# TfoX N-terminal domain-containing protein: design review of a 63-residue minibinder

The target is the TfoX N-terminal domain-containing protein from Actinomycetes.

Target sequence: MAYDEQLAARVRELVPPGTAETRMFGGLAFMVNTHMALSLSGDGLLVRVDDPEAAAARGAEEMRMGERVMTGFMRVPAAALATDDALAGWVGPAVAEAQATPPKVRKTPKTPRRPKGSDKNG

Starting binder, the first reference: MSEADLERLITIAESDDPVAARRAERMLMRWLRENGGEPGNPLVHFVMVWLAENSDTFLDELQ

Folding the sequences together gives this model.
Amino acid sequence: MAYDEQLAARVRELVPPGTAETRMFGGLAFMVNTHMALSLSGDGLLVRVDDPEAAAARGAEEMRMGERVMTGFMRVPAAALATDDALAGWVGPAVAEAQATPPKVRKTPKTPRRPKGSDKNG
Amino acid sequence: MSEADLERLITIAESDDPVAARRAERMLMRWLRENGGEPGNPLVHFVMVWLAENSDTFLDELQ
Repeated sequence: MAYDEQLAARVRELVPPGTAETRMFGGLAFMVNTHMALSLSGDGLLVRVDDPEAAAARGAEEMRMGERVMTGFMRVPAAALATDDALAGWVGPAVAEAQATPPKVRKTPKTPRRPKGSDKNG
Repeated sequence: MSEADLERLITIAESDDPVAARRAERMLMRWLRENGGEPGNPLVHFVMVWLAENSDTFLDELQ
């Protein structure tokens, strides 16, 4: 399995009603206000965080690719998600941060040729 | 495609050159389609999150 189905059920009880779910490459993302609030992959969570130092103190780990460190998201291992209180402590703030972030919009209605891609401003 | 190649594509996708940036995003998406079935791959997780947050077309492209 690509993500923990029981963890997904636990997260569903914590997110607002009607939170959209999107399957992504074997994972499951919870979408809030056009943004990913969190996603399940393997047995842990990838969560939106506002304060990475505080999150690291609670057991979250940086997401890295070479020298790049992901801004705004961290990985929470399954060991840090064992209780419902611990899980709620990650899910609640992640949802709130996504709710507070201005929704994504396309800058310009597309011209007719290509339905995708930013072109001039980019 | 190596980790260093993926880092370079993200750098290009963040650049001020809109044509190059769009091409780099497309190459990242293609890589993700080809490699995204690998469970527990931290590069897949990184690219997925980056595209979800930074690409205007990522969700449309998931189909």

All structures, contacts and effects on binding described here come from a structure prediction model; none has been measured in a laboratory.

1. The first candidate carries one edit, F46->D, in the binder's helix 3. In the reference, F46 lies against the target's M63, R64, M65, R68, V69 and M70, a largely hydrophobic stretch with two arginines. The edit is predicted to weaken binding severely, and the reference stays. The model no longer places the binder with confidence, so there are no new contacts to interpret. A likely reason is that aspartate is short and charged, and cannot replace a large apolar ring among methionines.

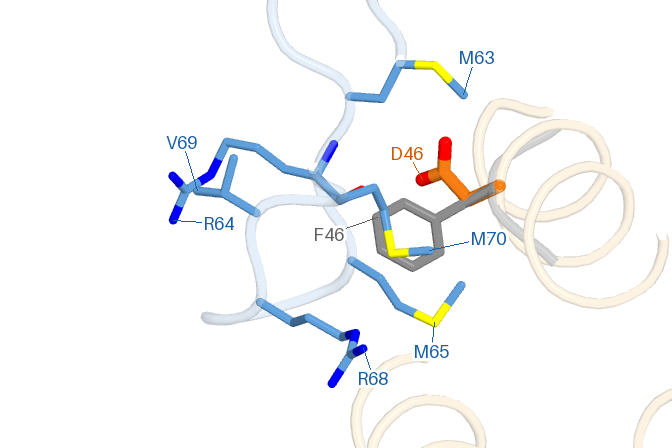
Binder edit F46->D (old side chain gray, new one orange) beside target residues M63, R64, M65, R68, V69 and M70 (blue). Throughout, dashed lines are the polar contacts of just the one model drawn; a bond that most other predictions lack is treated as absent in the text.

2. The next candidate changes the same residue, F46->M, swapping the ring for a flexible, unbranched apolar chain. Computed binding goes down, and the reference is kept. M46 still packs on the target's M63, R64, M65 and M70, but no longer reaches R68 or V69. Elsewhere, binder residues T11 and H45 lose their hydrogen bonds to the target's R68 and S41, while E7 and E53 gain one each, to the backbone of R68 and to H35. The lost T11 bond may contribute, though the contacts do not settle the matter.

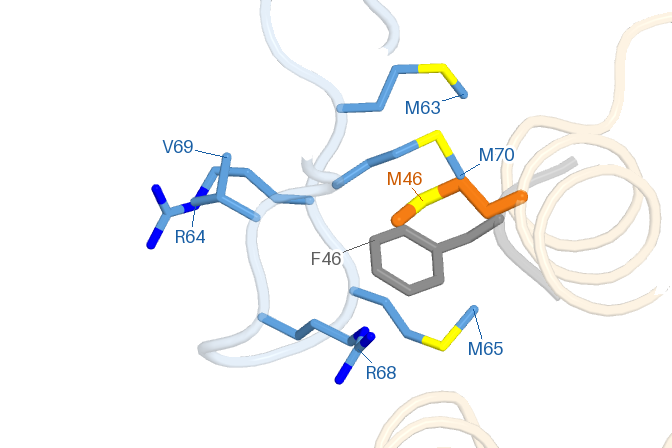
Binder edit F46->M near target residues M63, R64, M65, R68, V69 and M70.

3. This candidate pairs F46->I with D56->E. F46 has the broad apolar contacts already described; D56, in helix 4, only just reaches the target's R106. Taken together, the edits leave computed binding about level, and the reference does not change. I46 touches M63, R64, M65 and M70, the same set as methionine did, while E56 makes no lasting contact. Isoleucine is still apolar and fairly bulky, which probably helps it stand in for phenylalanine, but the contact list does not explain why it fares better than methionine.

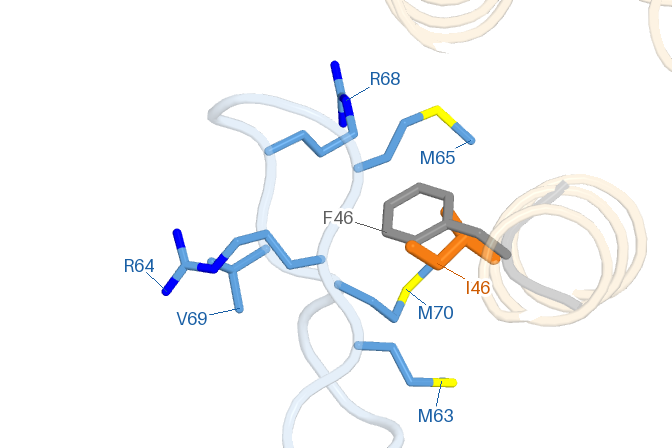
Binder edit F46->I with target residues M63, R64, M65, R68, V69 and M70.

4. Three edits come together here: E3->W and I10->L in helix 1, and A52->R in helix 3. E3 packs on the target's M65 and hydrogen-bonds to the backbone of G66; I10 packs on R68; A52 offers its own backbone to K104 in a hydrogen bond. The combination is computed to be unfavorable and is not carried forward. W3 covers M65 and G66, L10 adds M65 to R68, and R52 lies on M24 and M31 without the K104 bond. Placing a large, charged arginine against methionines is a plausible cost, but the three edits cannot be separated.

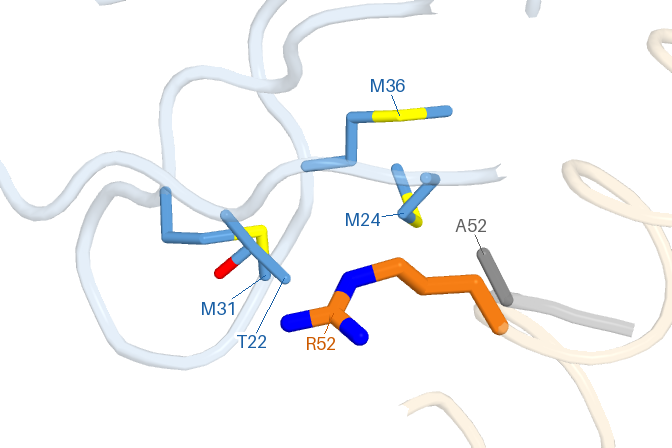
Binder edit A52->R among target residues T22, M24, M31 and M36.

5. The candidate combines I10->Y in helix 1 with H45->T in helix 3. I10 rests on the target's R68, while H45 hydrogen-bonds to S41 and packs on S41 and L46. The modelled interface deteriorates, so the reference remains. Y10 touches both M65 and R68; T45 keeps L46 and adds M63 but gives up the S41 bond. Threonine is smaller than histidine and may not reach S41 as well, though the blame cannot be assigned to either edit.

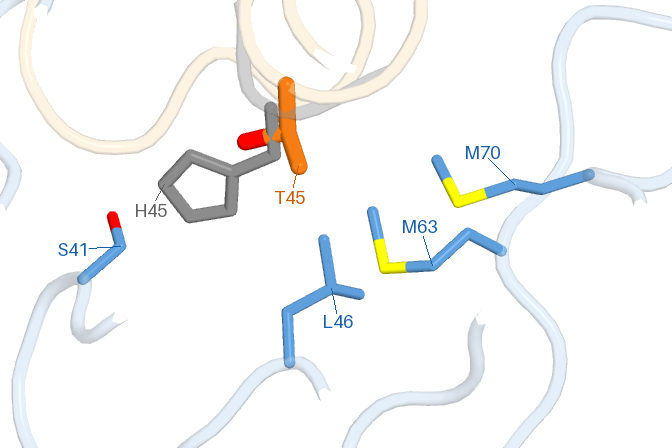
Binder edit H45->T near target residues S41, L46, M63 and M70.

6. Here F46->E is joined by D60->Q in helix 4. F46 covers the target's methionine-rich stretch, and D60 sits at the edge of R106. The pair is predicted to weaken binding, leaving the reference in place. E46 still packs on M63, R64 and M65 and hydrogen-bonds to the backbone of R64, but it loses M70, and Q60 has no steady contact. The likeliest problem is a negative charge in mostly apolar surroundings, which one new hydrogen bond does not offset; the part played by Q60 is unknown.

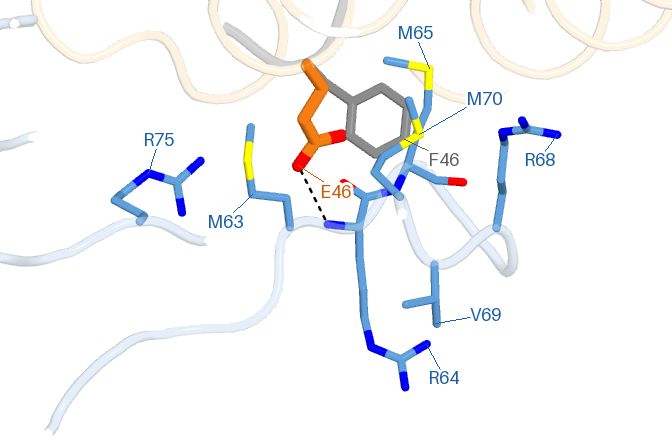
Binder edit F46->E beside target residues M63, R64, M65, R68, V69, M70 and R75.

7. A single edit, E3->R, reverses the charge near the start of helix 1. E3 packs on the target's M65 and hydrogen-bonds to the backbone of G66. Computed binding holds about steady, and the reference is retained. R3 packs on M65 and G66 without the hydrogen bond; nearby, H45 exchanges its bond to S41 for packing on M63. Arginine's long chain probably preserves enough packing to make up for the lost bond.

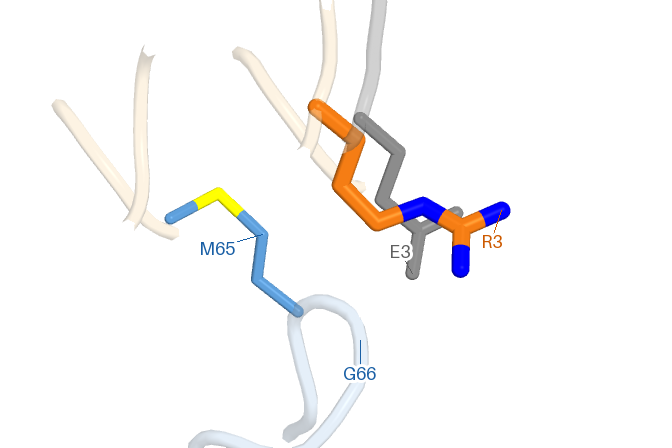
Binder edit E3->R next to target residues M65 and G66.

8. This candidate brings L32->P in helix 2, L43->M in helix 3 and E61->W in helix 4. L32 packs on the target's F25, L43 packs on M65, and E61 has no steady contact. Together they are computed to be unfavorable, and the reference stands. P32 and M43 keep their predecessors' contacts, and W61 gains F25, so the contacts themselves do not account for the loss. Proline commonly disturbs helices, which makes L32->P a reasonable suspect but not a proven one.

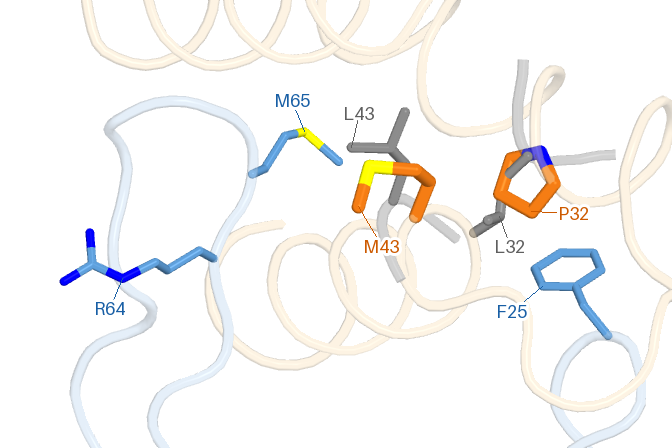
Binder edits L43->M and L32->P with target residues F25, R64 and M65.

9. E7->Q in helix 1 is tested alongside D16->N in a loop. E7 packs on the target's M65 and hydrogen-bonds to the backbone of E67; D16 touches nothing steadily. The modelled interface is essentially unchanged, and so is the reference. Q7 still packs on M65, now hydrogen-bonds to that residue's backbone, and offers its own backbone to R68. Glutamine is close to glutamate in size and remains polar, which fits the even result.

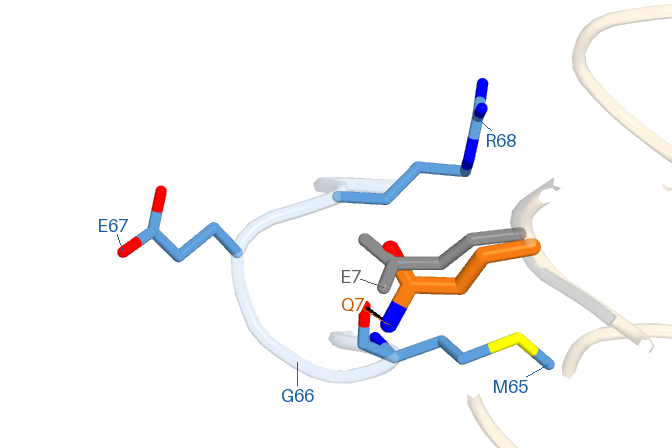
Binder edit E7->Q around target residues M65, G66, E67 and R68.

10. The three edits are L6->A and E7->R in helix 1, and G36->N in a loop. L6 and E7 both pack on the target's M65, E7 also bonds to the backbone of E67, and G36 lies at the margin of F25. Computed binding goes down, and the reference is not replaced. A6 and R7 still touch M65, but the E67 bond disappears, as does T11's bond to R68; N36 remains marginal. Alanine offers less apolar surface and R7 brings positive charge near R68, so either could contribute.

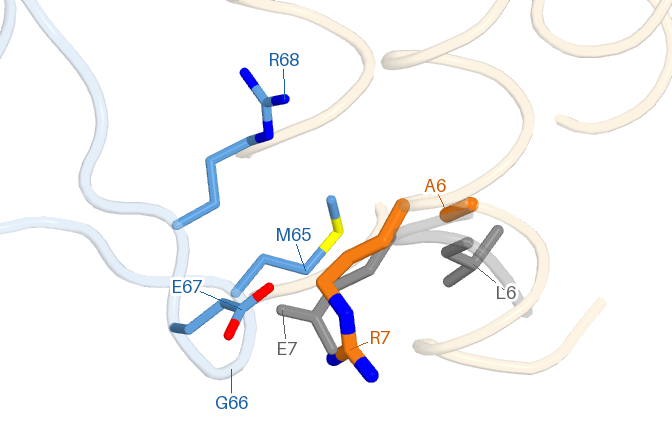
Binder edits E7->R and L6->A facing target residues M65, G66, E67 and R68.

11. The candidate joins two loop edits, G36->A and P39->A, to F46->Y in helix 3. G36 only grazes the target's F25, P39 has no steady contact, and F46 packs across the methionine-rich stretch. The set is predicted to strengthen binding and becomes the new reference. A36 now packs on F25, A39 remains without contact, and Y46 touches M63, R64, M65 and M70. Tyrosine keeps the aromatic ring while adding a polar group, and alanine gives F25 a small apolar partner; which edit matters most is unresolved.

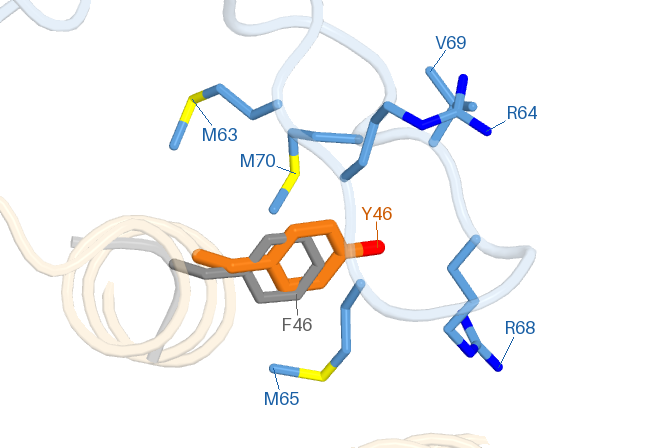
Binder edit F46->Y with target residues M63, R64, M65, R68, V69 and M70.

12. One edit, H45->N, is made in helix 3 of the updated reference. H45 hydrogen-bonds to the target's S41 and packs on L46. The modelled interface improves, and this candidate becomes the reference. N45 retains both contacts, while the binder's A39 now packs on A2. Asparagine is smaller yet still polar, so it can keep the S41 bond, but the contacts do not fully explain the gain. With no other edit present, the gain belongs to this one.

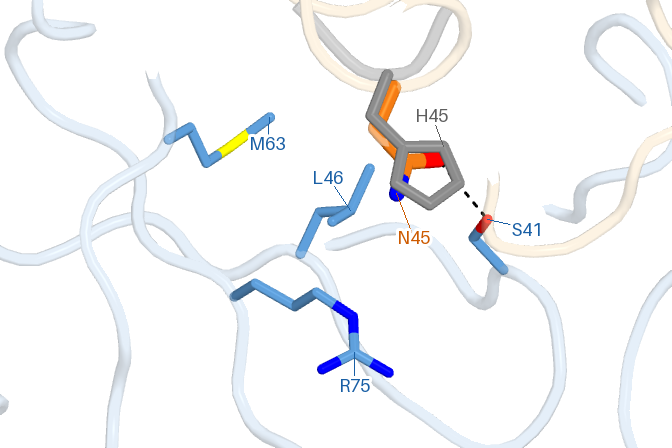
Binder edit H45->N near target residues S41, L46, M63 and R75.

13. The edits are V44->H and A52->S in helix 3, and D56->P in helix 4. V44 has no steady contact, A52 packs on the target's M36 and bonds through its backbone to K104, and D56 skirts R106. Computed binding is about the same, and the reference carries on. H44 packs on F25, S52 keeps the K104 bond but not M36, and P56 packs on K107. E7 loses its bond to the E67 backbone, so gains and losses may simply cancel.

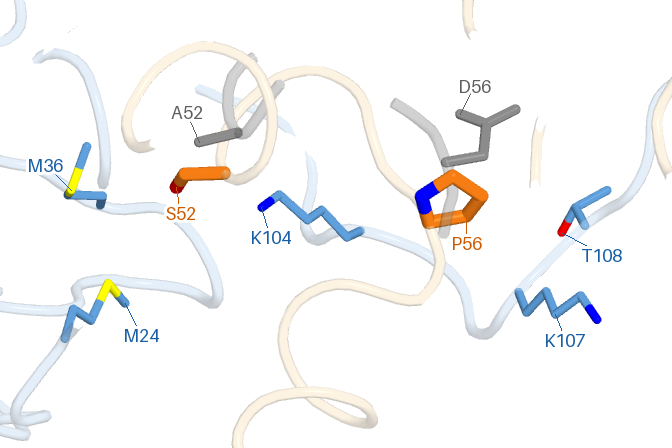
Binder edits A52->S and D56->P near target residues M24, M36, K104, K107 and T108.

14. V44->H and A52->S return, this time with S15->T in a loop. S15 has no steady contact; V44 and A52 start as in the previous candidate. Again there is little predicted change, and the reference remains. H44 reaches the target's F25, S52 keeps its backbone bond to K104, and T15 touches nothing steadily. Serine is nearly as small as alanine, which may be why position 52 accepts it.

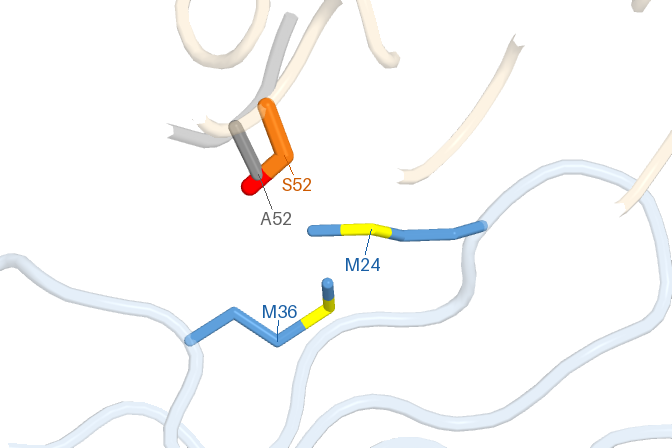
Binder edit A52->S beside target residues M24 and M36.

15. This candidate unites E7->I in helix 1, R33->M in helix 2 and A52->L in helix 3. E7 packs on the target's M65, G66 and R68 and bonds to the backbone of E67; R33 packs on F25; A52 touches M36 and K104. The trio is computed to be unfavorable, and the reference is unchanged. I7 keeps M65 and R68, M33 keeps F25, and L52 adds M24. Isoleucine's side chain cannot form the lost hydrogen bond to E67, a possible cost, but the edits are not separated.

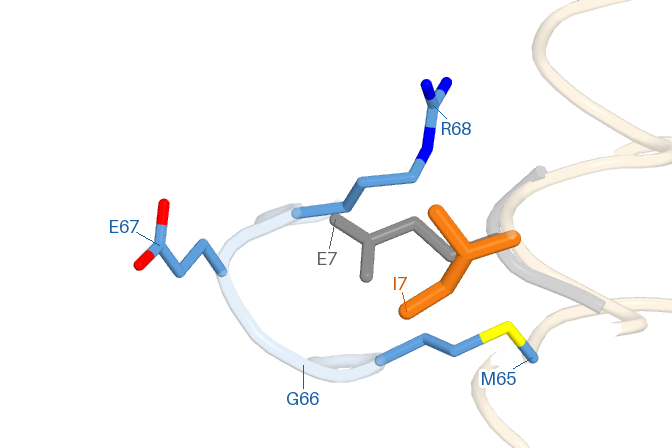
Binder edit E7->I among target residues M65, G66, E67 and R68.

16. L32->Y in helix 2 is paired with D56->Q in helix 4. L32 packs on the target's F25, and D56 makes only slight contact with R106. Computed binding goes up, and the candidate becomes the reference. Y32 packs on M24 and F25 and hydrogen-bonds to the backbone of M24; Q56 now packs on R106. E53 also gains a salt bridge with K104, while M29 loses F25. Tyrosine's mix of aromatic and polar character suits the new contacts, though D56->Q may share the credit.

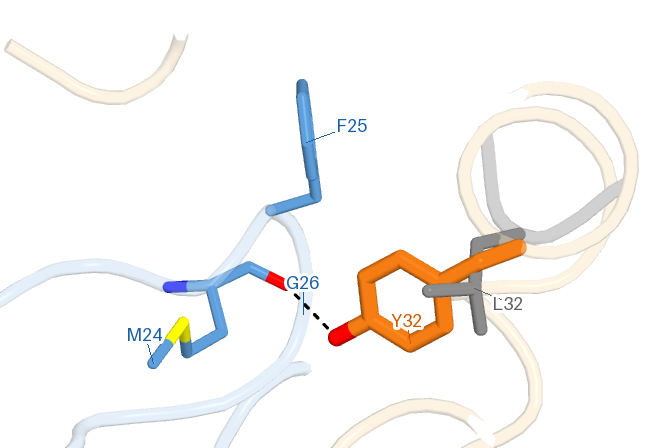
Binder edit L32->Y with target residues M24, F25 and G26.

This last candidate is the best overall, with computed binding far better than the starting design's. It carries L32->Y, G36->A, P39->A, H45->N, F46->Y and D56->Q.

Final binder: MSEADLERLITIAESDDPVAARRAERMLMRWYRENAGEAGNPLVNYVMVWLAENSQTFLDELQ

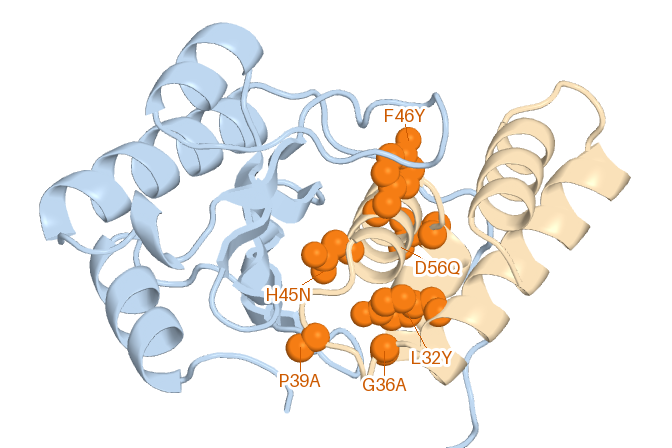
The whole final complex, with the target pale blue, the binder pale orange and the side chains changed from the start shown as orange spheres.

What this target wants, according to the predictions, is a binder that covers its exposed methionines and F25 while meeting its positive charges. Position 46 faces M63, M65 and M70. Tyrosine appears there in an improved candidate, though with two other edits; phenylalanine and isoleucine look comparable, methionine weaker, and acids are best avoided, aspartate above all. At position 45, the predictions favor asparagine over histidine, the clearest single-edit gain.

Around M24 and F25, tyrosine at position 32 is favored, with its credit shared with glutamine at 56; proline at 32 is a doubtful choice. Position 52 seems to accept alanine or serine, while arginine and leucine appear only in weakened combinations. In helix 1, position 3 tolerates either charge. Position 7 accepts glutamate or glutamine, whereas arginine and isoleucine occur in weaker candidates. Finally, E14, E53 and D60 form modelled salt bridges with R68, with R48 and K104, and with R106. E14 and E53 were never varied, so keeping those acids is a sensible default rather than a tested rule.